# Fitting a helical minibinder to PilT

The starting design is a 93-residue minibinder that lays two helices against the twitching motility protein PilT from Bacillota.

Target sequence: MVRVIFGEKGTGNSKRIIQMANDSVDETQGSVVFIDAEGQYLFDLKHAIRFIDAGHYNINSPKMFYGFLAGIAAQDFDLQRIYVDGFRKLVKHPLNELEAMFAQIQDFADKSGIDIFIGVSEDGGEMPSYLKKYV

Starting design: GKRNHPATPQDRREEAINAVLPRIIIQLMNEYNGNRKKVRFMKRAIASGKASGEDAAEFRAEIARLNPIMARLDAEISRLKNRVLASKARIAS

Here is the predicted structure of the unmutated complex.
């Protein structure tokens, strides 16, 4: 399952995703991964969360982002949840060009039995209609 | 937070150290979570009956070995996090 947490920048999306990740530690029977592209939230996360600083990997395209998620899952067969904060710092393409990427991630998540939560902060941005099914 | 005073040489040295500590914290959290995963696997194997007899005894012994290691990792992660936060508070004051 893929879920998008959509909102304007500065409206608390990061705090919401961090709270969801921390709450999930007691709810999940498998590994929880938090991918942080903001570079600020390590200290807010429970230690039982695997933290990844995405700034170290030069992710800058939809294909690289998909490959990064697939790589994380390939290394951890007990992976159950991935939380992504700062997605728009990694993939700056217009949201209306990303429908295929989200569909690919959804198919991967469903086949792998993984839940993926992606924070999407977009200033002044209208949500593309295809994103509504992930919200 | 933003600083009300010019940075001292000691402040700059502490800021340099604090830039390195997050990487160490992440490495320790990864080790901690790797051990949690091993314990989770072994506990499931015992509970399901996939590990029994001598295999279950070996898994219980490994869990008992890993638990204090995990407790030390958890405490060290907390200690380093607190050091960074305290240092940032001193520099900001």
């Amino acid at each position: 399952m893929v879920r998008v947490i959509f909102g304007e920048k500065g409206t608390g999306n990061s705090k919401r995703i961090i709270q969801m990740a921390n709450d999930s530690v007691d709810e999940t029977q498998g590994s929880v991964v938090f991918i942080d592209a903001e570079g600020q939230y390590l200290f807010d996360l429970k230690h039982a969360i695997r933290f990844i600083d995405a700034g170290h990997y030069n992710i800058n395209s939809p294909k690289m982002f998909y490959g990064f998620l697939a790589g994380i899952a390939a290394q951890d067969f007990d992976l159950q949840r991935i939380y992504v904060d700062g997605f728009r710092k990694l993939v700056k393409h217009p949201l209306n060009e990303l429908e295929a990427m989200f569909a690919q991630i959804q198919d991967f998540a469903d086949k792998s039995g993984i839940d993926i939560f992606i924070g999407v902060s977009e200033d002044g941005g209208e949500m593309p209609s295809y994103l509504k099914k992930y919200v | 937070g933003k600083r009300n005073h010019p940075a001292t040489p000691q402040d700059r040295r502490e800021e340099a150290i604090n830039a390195v500590l997050p990487r160490i914290i992440i490495q320790l959290m990864n080790e901690y979570n790797g051990n949690r995963k091993k314990v989770r696997f072994m506990k499931r194997a015992i509970a399901s009956g996939k590990a029994s007899g001598e295999d279950a005894a070996e898994f219980r012994a490994e869990i008992a070995r890993l638990n204090p290691i995990m407790a030390r990792l958890d405490a060290e992660i907390s200690r380093l996090k607190n050091r960074v936060l305290a240092s940032k508070a001193r520099i900001a004051s």

On the binder's first helix, I25, I26 and M29 gather around target L42, while Y32, N33 and R36 cover the loop holding target H47 and A48. Farther along, binder K37, R40 and R44 form salt bridges with target D76 and D78. The second helix brings D74, I77 and K81 to target H47, and V84 and L85 to target F43.

All structures and binding outcomes here come from computation, not experiment. Each mutant carries swaps made in the binder and is compared with the running best, initially the starting design.

## 1. Positions 78 and 81

What follows from S to L at position 78 and K to N at position 81? Predicted binding is greatly reduced, and the mutant cannot be placed reliably on the target. Binder S78 only grazes target H47, but K81 hydrogen-bonds to H47 and the backbone of target L42 and L45, and rests against F43. Asparagine is probably too short to do the same, though the added leucine may share the blame.

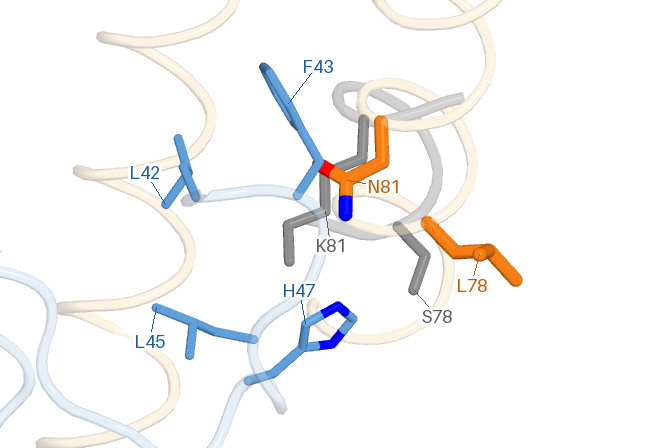
K to N at position 81 and S to L at position 78 near target L42, F43, L45 and H47, with old side chains gray, new ones orange and target residues blue. The close-ups each come from a single predicted structure, whose polar contacts are dashed; the text goes by what most predictions agree on, which may be fewer bonds.

## 2. Positions 40 and 44

How does the design fare with R to T at position 40 and R to Y at position 44? It is expected to be a weaker binder. Both arginines pair with target D78 and hydrogen-bond to the Q29 backbone, and R40 also bonds to target S31. Binder T40 merely brushes Q29 and Y44 finds no lasting partner, so leaving D78 without these positive charges is a likely cost.

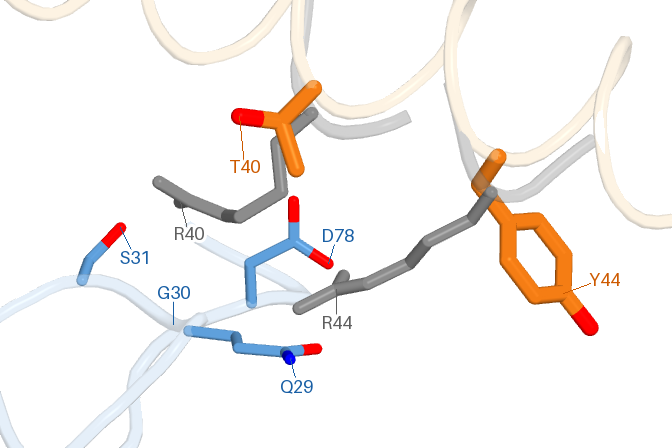
R to T at position 40 and R to Y at position 44, with target Q29, G30, S31 and D78.

## 3. Positions 5 and 37

What comes of H to R at position 5 and K to R at position 37? Predicted binding is improved, and this mutant becomes the running best. Binder position 5, in a loop, has no persistent target contact either way. R37 keeps lysine's salt bridge to target D76 and also lies against D76, F77 and D78, while binder F41 gains contact with F77. Arginine's broad, flat tip plausibly suits this acidic loop, although neither swap is tested alone.

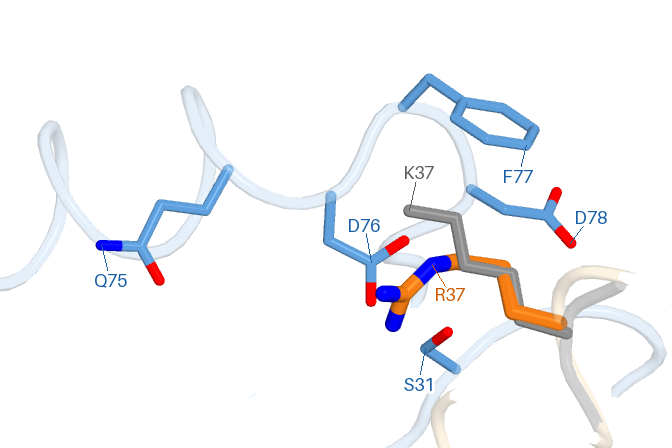
K to R at position 37, with target S31, Q75, D76, F77 and D78.

## 4. Positions 25 and 40

Where do I to M at position 25 and R to H at position 40 lead? The result is a far poorer predicted binder, with no dependable placement. In the running best, I25 nestles against target L42 and F43, and R40 ties together target Q29, S31 and D78. Methionine is more flexible than isoleucine, and histidine is shorter than arginine and mostly uncharged, so either could loosen the fit.

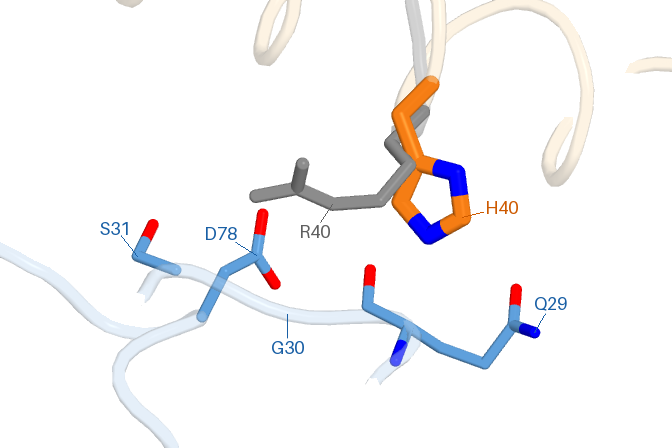
R to H at position 40, with target Q29, G30, S31 and D78.

## 5. Positions 37 and 85

What is the effect of R to D at position 37 and L to A at position 85? Predicted binding is much weaker. Binder D37 gives up the salt bridge to target D76 and the contacts with F77 and D78, only skimming S31. On the second helix, A85 falls short of target F43, which leucine reaches. A charge pair and a hydrophobic contact vanish together, and their costs cannot be separated.

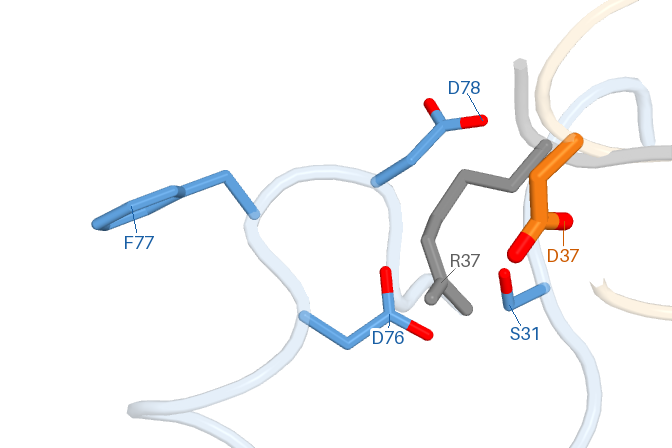
R to D at position 37, with target S31, D76, F77 and D78.

## 6. Positions 22 and 36

How do P to I at position 22 and R to S at position 36 affect the design? Predicted binding is sharply reduced. Binder I22 settles against target F43, which proline hardly reaches, but I25 loses its own contact there. S36 retains little of arginine's contact with target A48, and binder N33 trades its hydrogen bonds to the H47 and I49 backbone for bonding to that of A48. The first helix seems to shift, and either swap could be responsible.

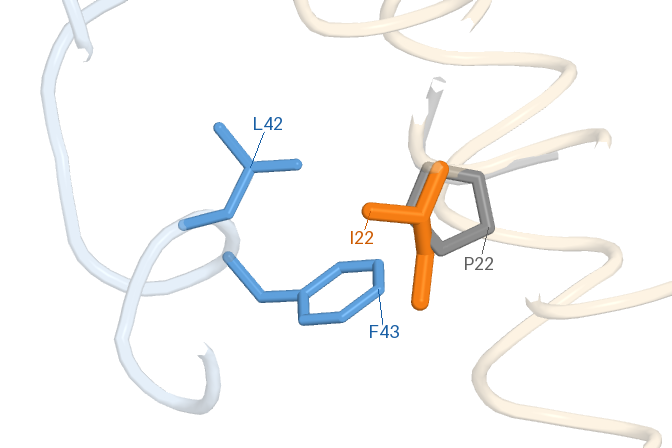
P to I at position 22, with target L42 and F43.

## 7. Positions 22 and 85

What about P to R at position 22 and L to R at position 85? Predicted binding is essentially unchanged, so the running best stays. Binder R22 gains a salt bridge to target D53 and a hydrogen bond to the G39 backbone. R85 still leans on target F43 and also bonds to its backbone. The added contacts do not explain the level result; the cost of pulling charged groups out of water may offset them.

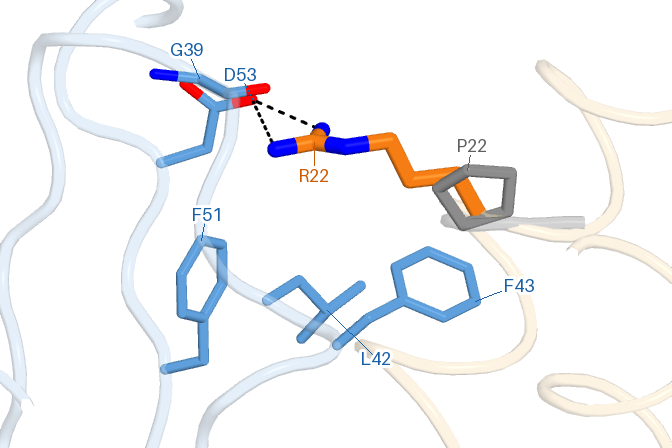
P to R at position 22, with target G39, L42, F43, F51 and D53.

## 8. Positions 44 and 77

What happens with R to N at position 44 and I to R at position 77? The mutant is expected to be a much weaker binder, and its position on the target is uncertain. Asparagine cannot reproduce binder R44's salt bridge to target D78. Binder I77 offers target H47 a compact nonpolar surface, and a long, charged arginine may fit poorly there, close to binder K81. Neither explanation is isolated.

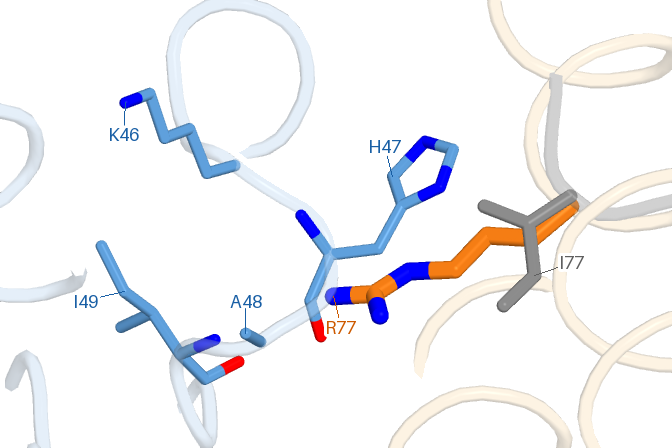
I to R at position 77, with the mutant laid onto the earlier design's pose beside target K46, H47, A48 and I49.

## 9. Positions 32 and 78

How does the design respond to Y to W at position 32 and S to D at position 78? Predicted binding is far weaker, with no trustworthy arrangement of the complex. Binder Y32 lies against target H47 and A48, where tryptophan's larger ring system may not fit. The other swap puts a charge where a small serine just reaches H47. Both mutants that replace this serine fare badly, but each carries another suspect.

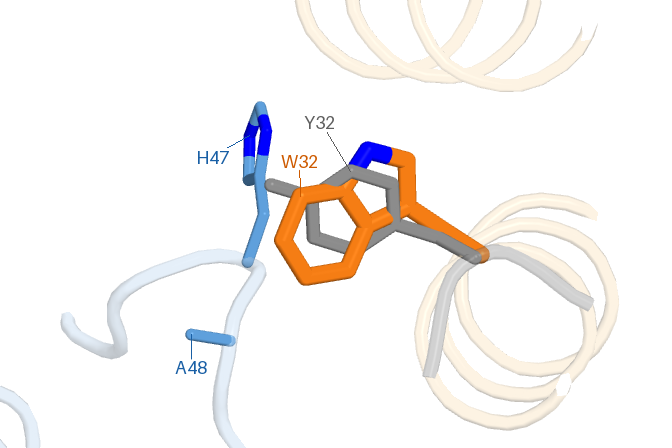
Y to W at position 32, with target H47 and A48.

## 10. Positions 33 and 74

What results from N to Q at position 33 and D to K at position 74? This is a much poorer predicted binder that the model cannot seat with confidence. Binder N33 hydrogen-bonds to the backbone of target H47 and I49, and glutamine's extra carbon could carry the amide out of alignment. Binder D74 hydrogen-bonds to H47, and lysine reverses its charge and cannot accept such a bond.

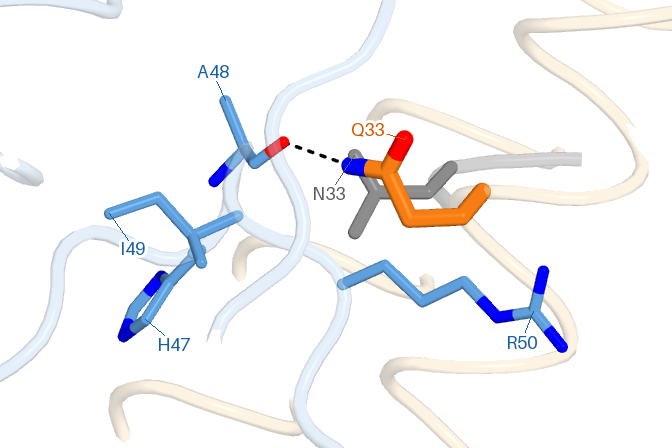
N to Q at position 33, with target H47, A48, I49 and R50.

## 11. Positions 32 and 40

What do Y to D at position 32 and R to N at position 40 bring? Predicted binding is heavily reduced, and no reliable binding mode emerges. Aspartate removes the aromatic surface that covers target H47 and A48. Asparagine lacks the charge and reach with which binder R40 engages target D78 and S31. Either loss could matter.

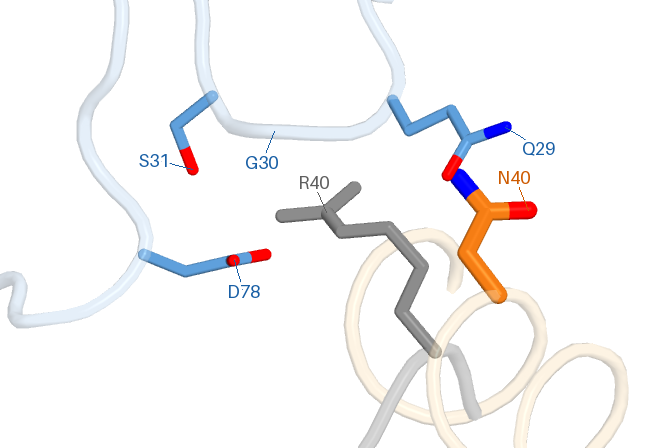
R to N at position 40, with target Q29, G30, S31 and D78.

## 12. Positions 25 and 26

What is the outcome of I to L at position 25 and I to F at position 26? The design is expected to be a far weaker binder and has no well-defined placement. The two isoleucines flank target L42, with I25 also meeting F43 and I26 meeting F51. Both replacements remain hydrophobic, which suggests that shape matters here: leucine branches differently, and phenylalanine is bulkier.

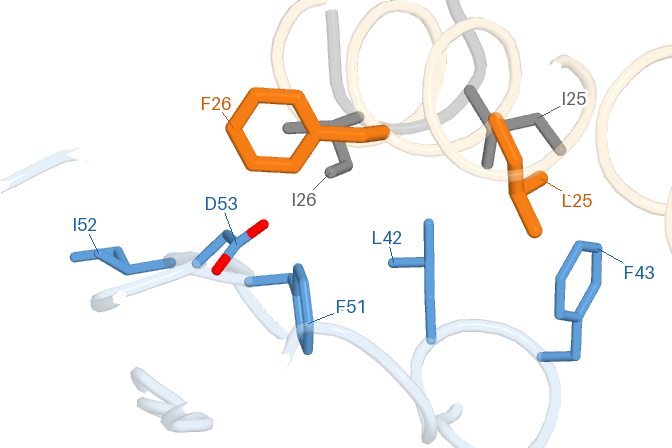
I to F at position 26 and I to L at position 25, with target L42, F43, F51, I52 and D53.

## 13. Positions 37 and 40

How do R to D at position 37 and R to M at position 40 play out? Predicted binding is much weaker. Binder D37 finds a salt bridge with target R50 and a hydrogen bond to S31, but sits near the like charge of D76. M40 touches target Q29 without arginine's polar bonds, and binder F41 loses target F77. The new charge pair apparently cannot make up for abandoning the acidic loop.

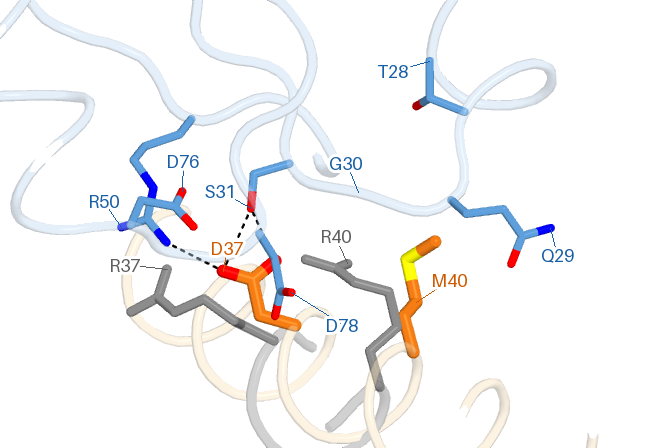
R to D at position 37 and R to M at position 40, with target T28, Q29, G30, S31, R50, D76 and D78.

## 14. Positions 41 and 44

What follows from F to V at position 41 and R to Y at position 44? Predicted binding is about the same, and the running best stands. Binder V41 loses contact with target F77, and Y44 drops the bonds to Q29 and D78, while R40 gains some contact with Q29. Those lost interactions appear dispensable here. This hints that position 40 drives the decline in mutant 2, though that mutant lacks R37.

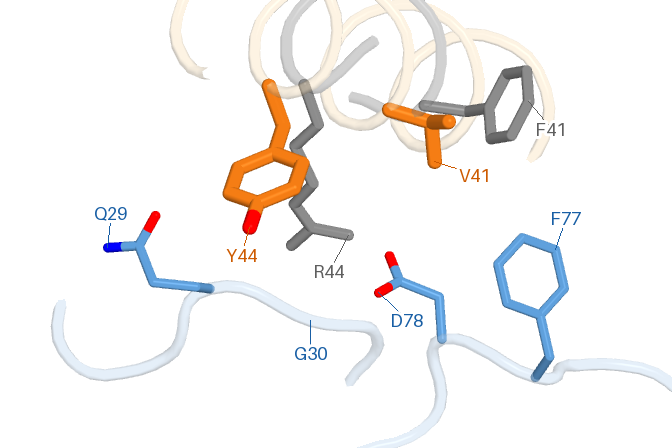
R to Y at position 44 and F to V at position 41, with target Q29, G30, F77 and D78.

## 15. Positions 22 and 41

What happens with P to Y at position 22 and F to I at position 41? The mutant is a better predicted binder and takes over as the running best. Where proline only grazes target L42 and F43, Y22 rests against both and hydrogen-bonds to D53. Binder I41 maintains contact with target F77, although R37 loses it. Tyrosine's ring and hydroxyl plausibly suit this partly nonpolar, partly acidic patch, but the isoleucine may contribute too.

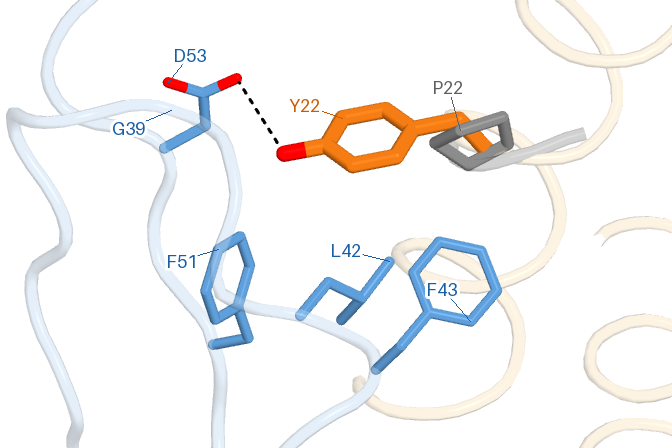
P to Y at position 22, with target G39, L42, F43, F51 and D53.

## 16. Positions 30 and 50

What comes of N to D at position 30 and K to E at position 50? Predicted binding is stronger, making this the running best. Binder N30 has only slight contact with target R50 and F51, whereas D30, similar in size but negative, forms a salt bridge with R50. Binder position 50, in a loop, has no stable target contact before or after. The salt bridge is the likelier cause, though an indirect effect of E50 remains possible.

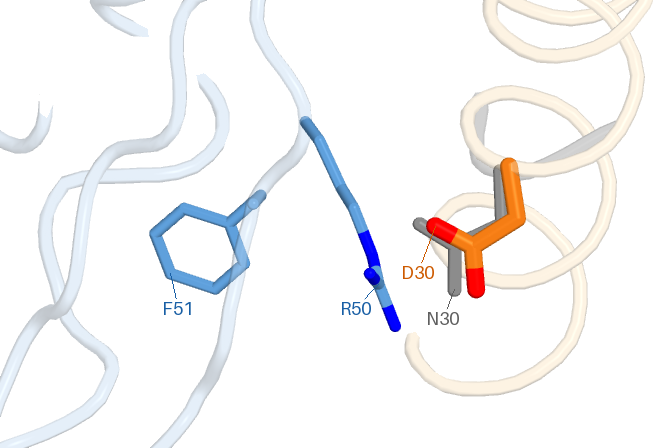
N to D at position 30, with target R50 and F51.

## The final design

The best design overall is mutant 16, whose predicted binding is much stronger than the starting design's. It carries R5 and R37 from mutant 3, Y22 and I41 from mutant 15, and its own D30 and E50. In its confidently modelled interface, Y22 contacts target L42 and hydrogen-bonds to D53 and the G39 backbone.

Final design: GKRNRPATPQDRREEAINAVLYRIIIQLMDEYNGNRRKVRIMKRAIASGEASGEDAAEFRAEIARLNPIMARLDAEISRLKNRVLASKARIAS

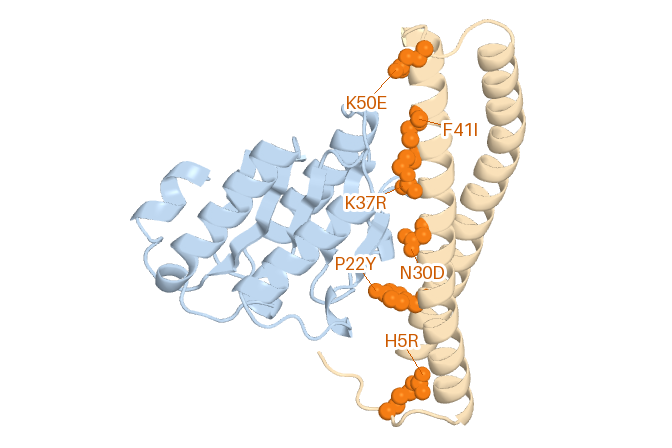
The whole final complex, with the target pale blue, the binder pale orange and side chains that differ from the start as orange spheres.

## What this target wants from a binder

Since the swaps come in pairs, each preference is an inference. Around target L42, F43 and F51, the predictions favor closely fitted hydrophobic side chains: binder I25 and I26, supported by M29, V84 and L85, with Y22 extending toward target D53. At the target's H47 loop, they favor keeping binder Y32, R36 and I77 for surface contact, and N33, D74 and K81 for hydrogen bonds.

They also favor matched charges, with arginines at binder positions 37 and 40 facing target D76 and D78, and aspartate at position 30 facing target R50. Positions 41 and 44 look more forgiving, and position 85 appears to accept a long arginine.

The predictions argue against an acid at position 37, against giving up R40, and against reshaping the residues around target L42 and H47, even with chemically similar replacements.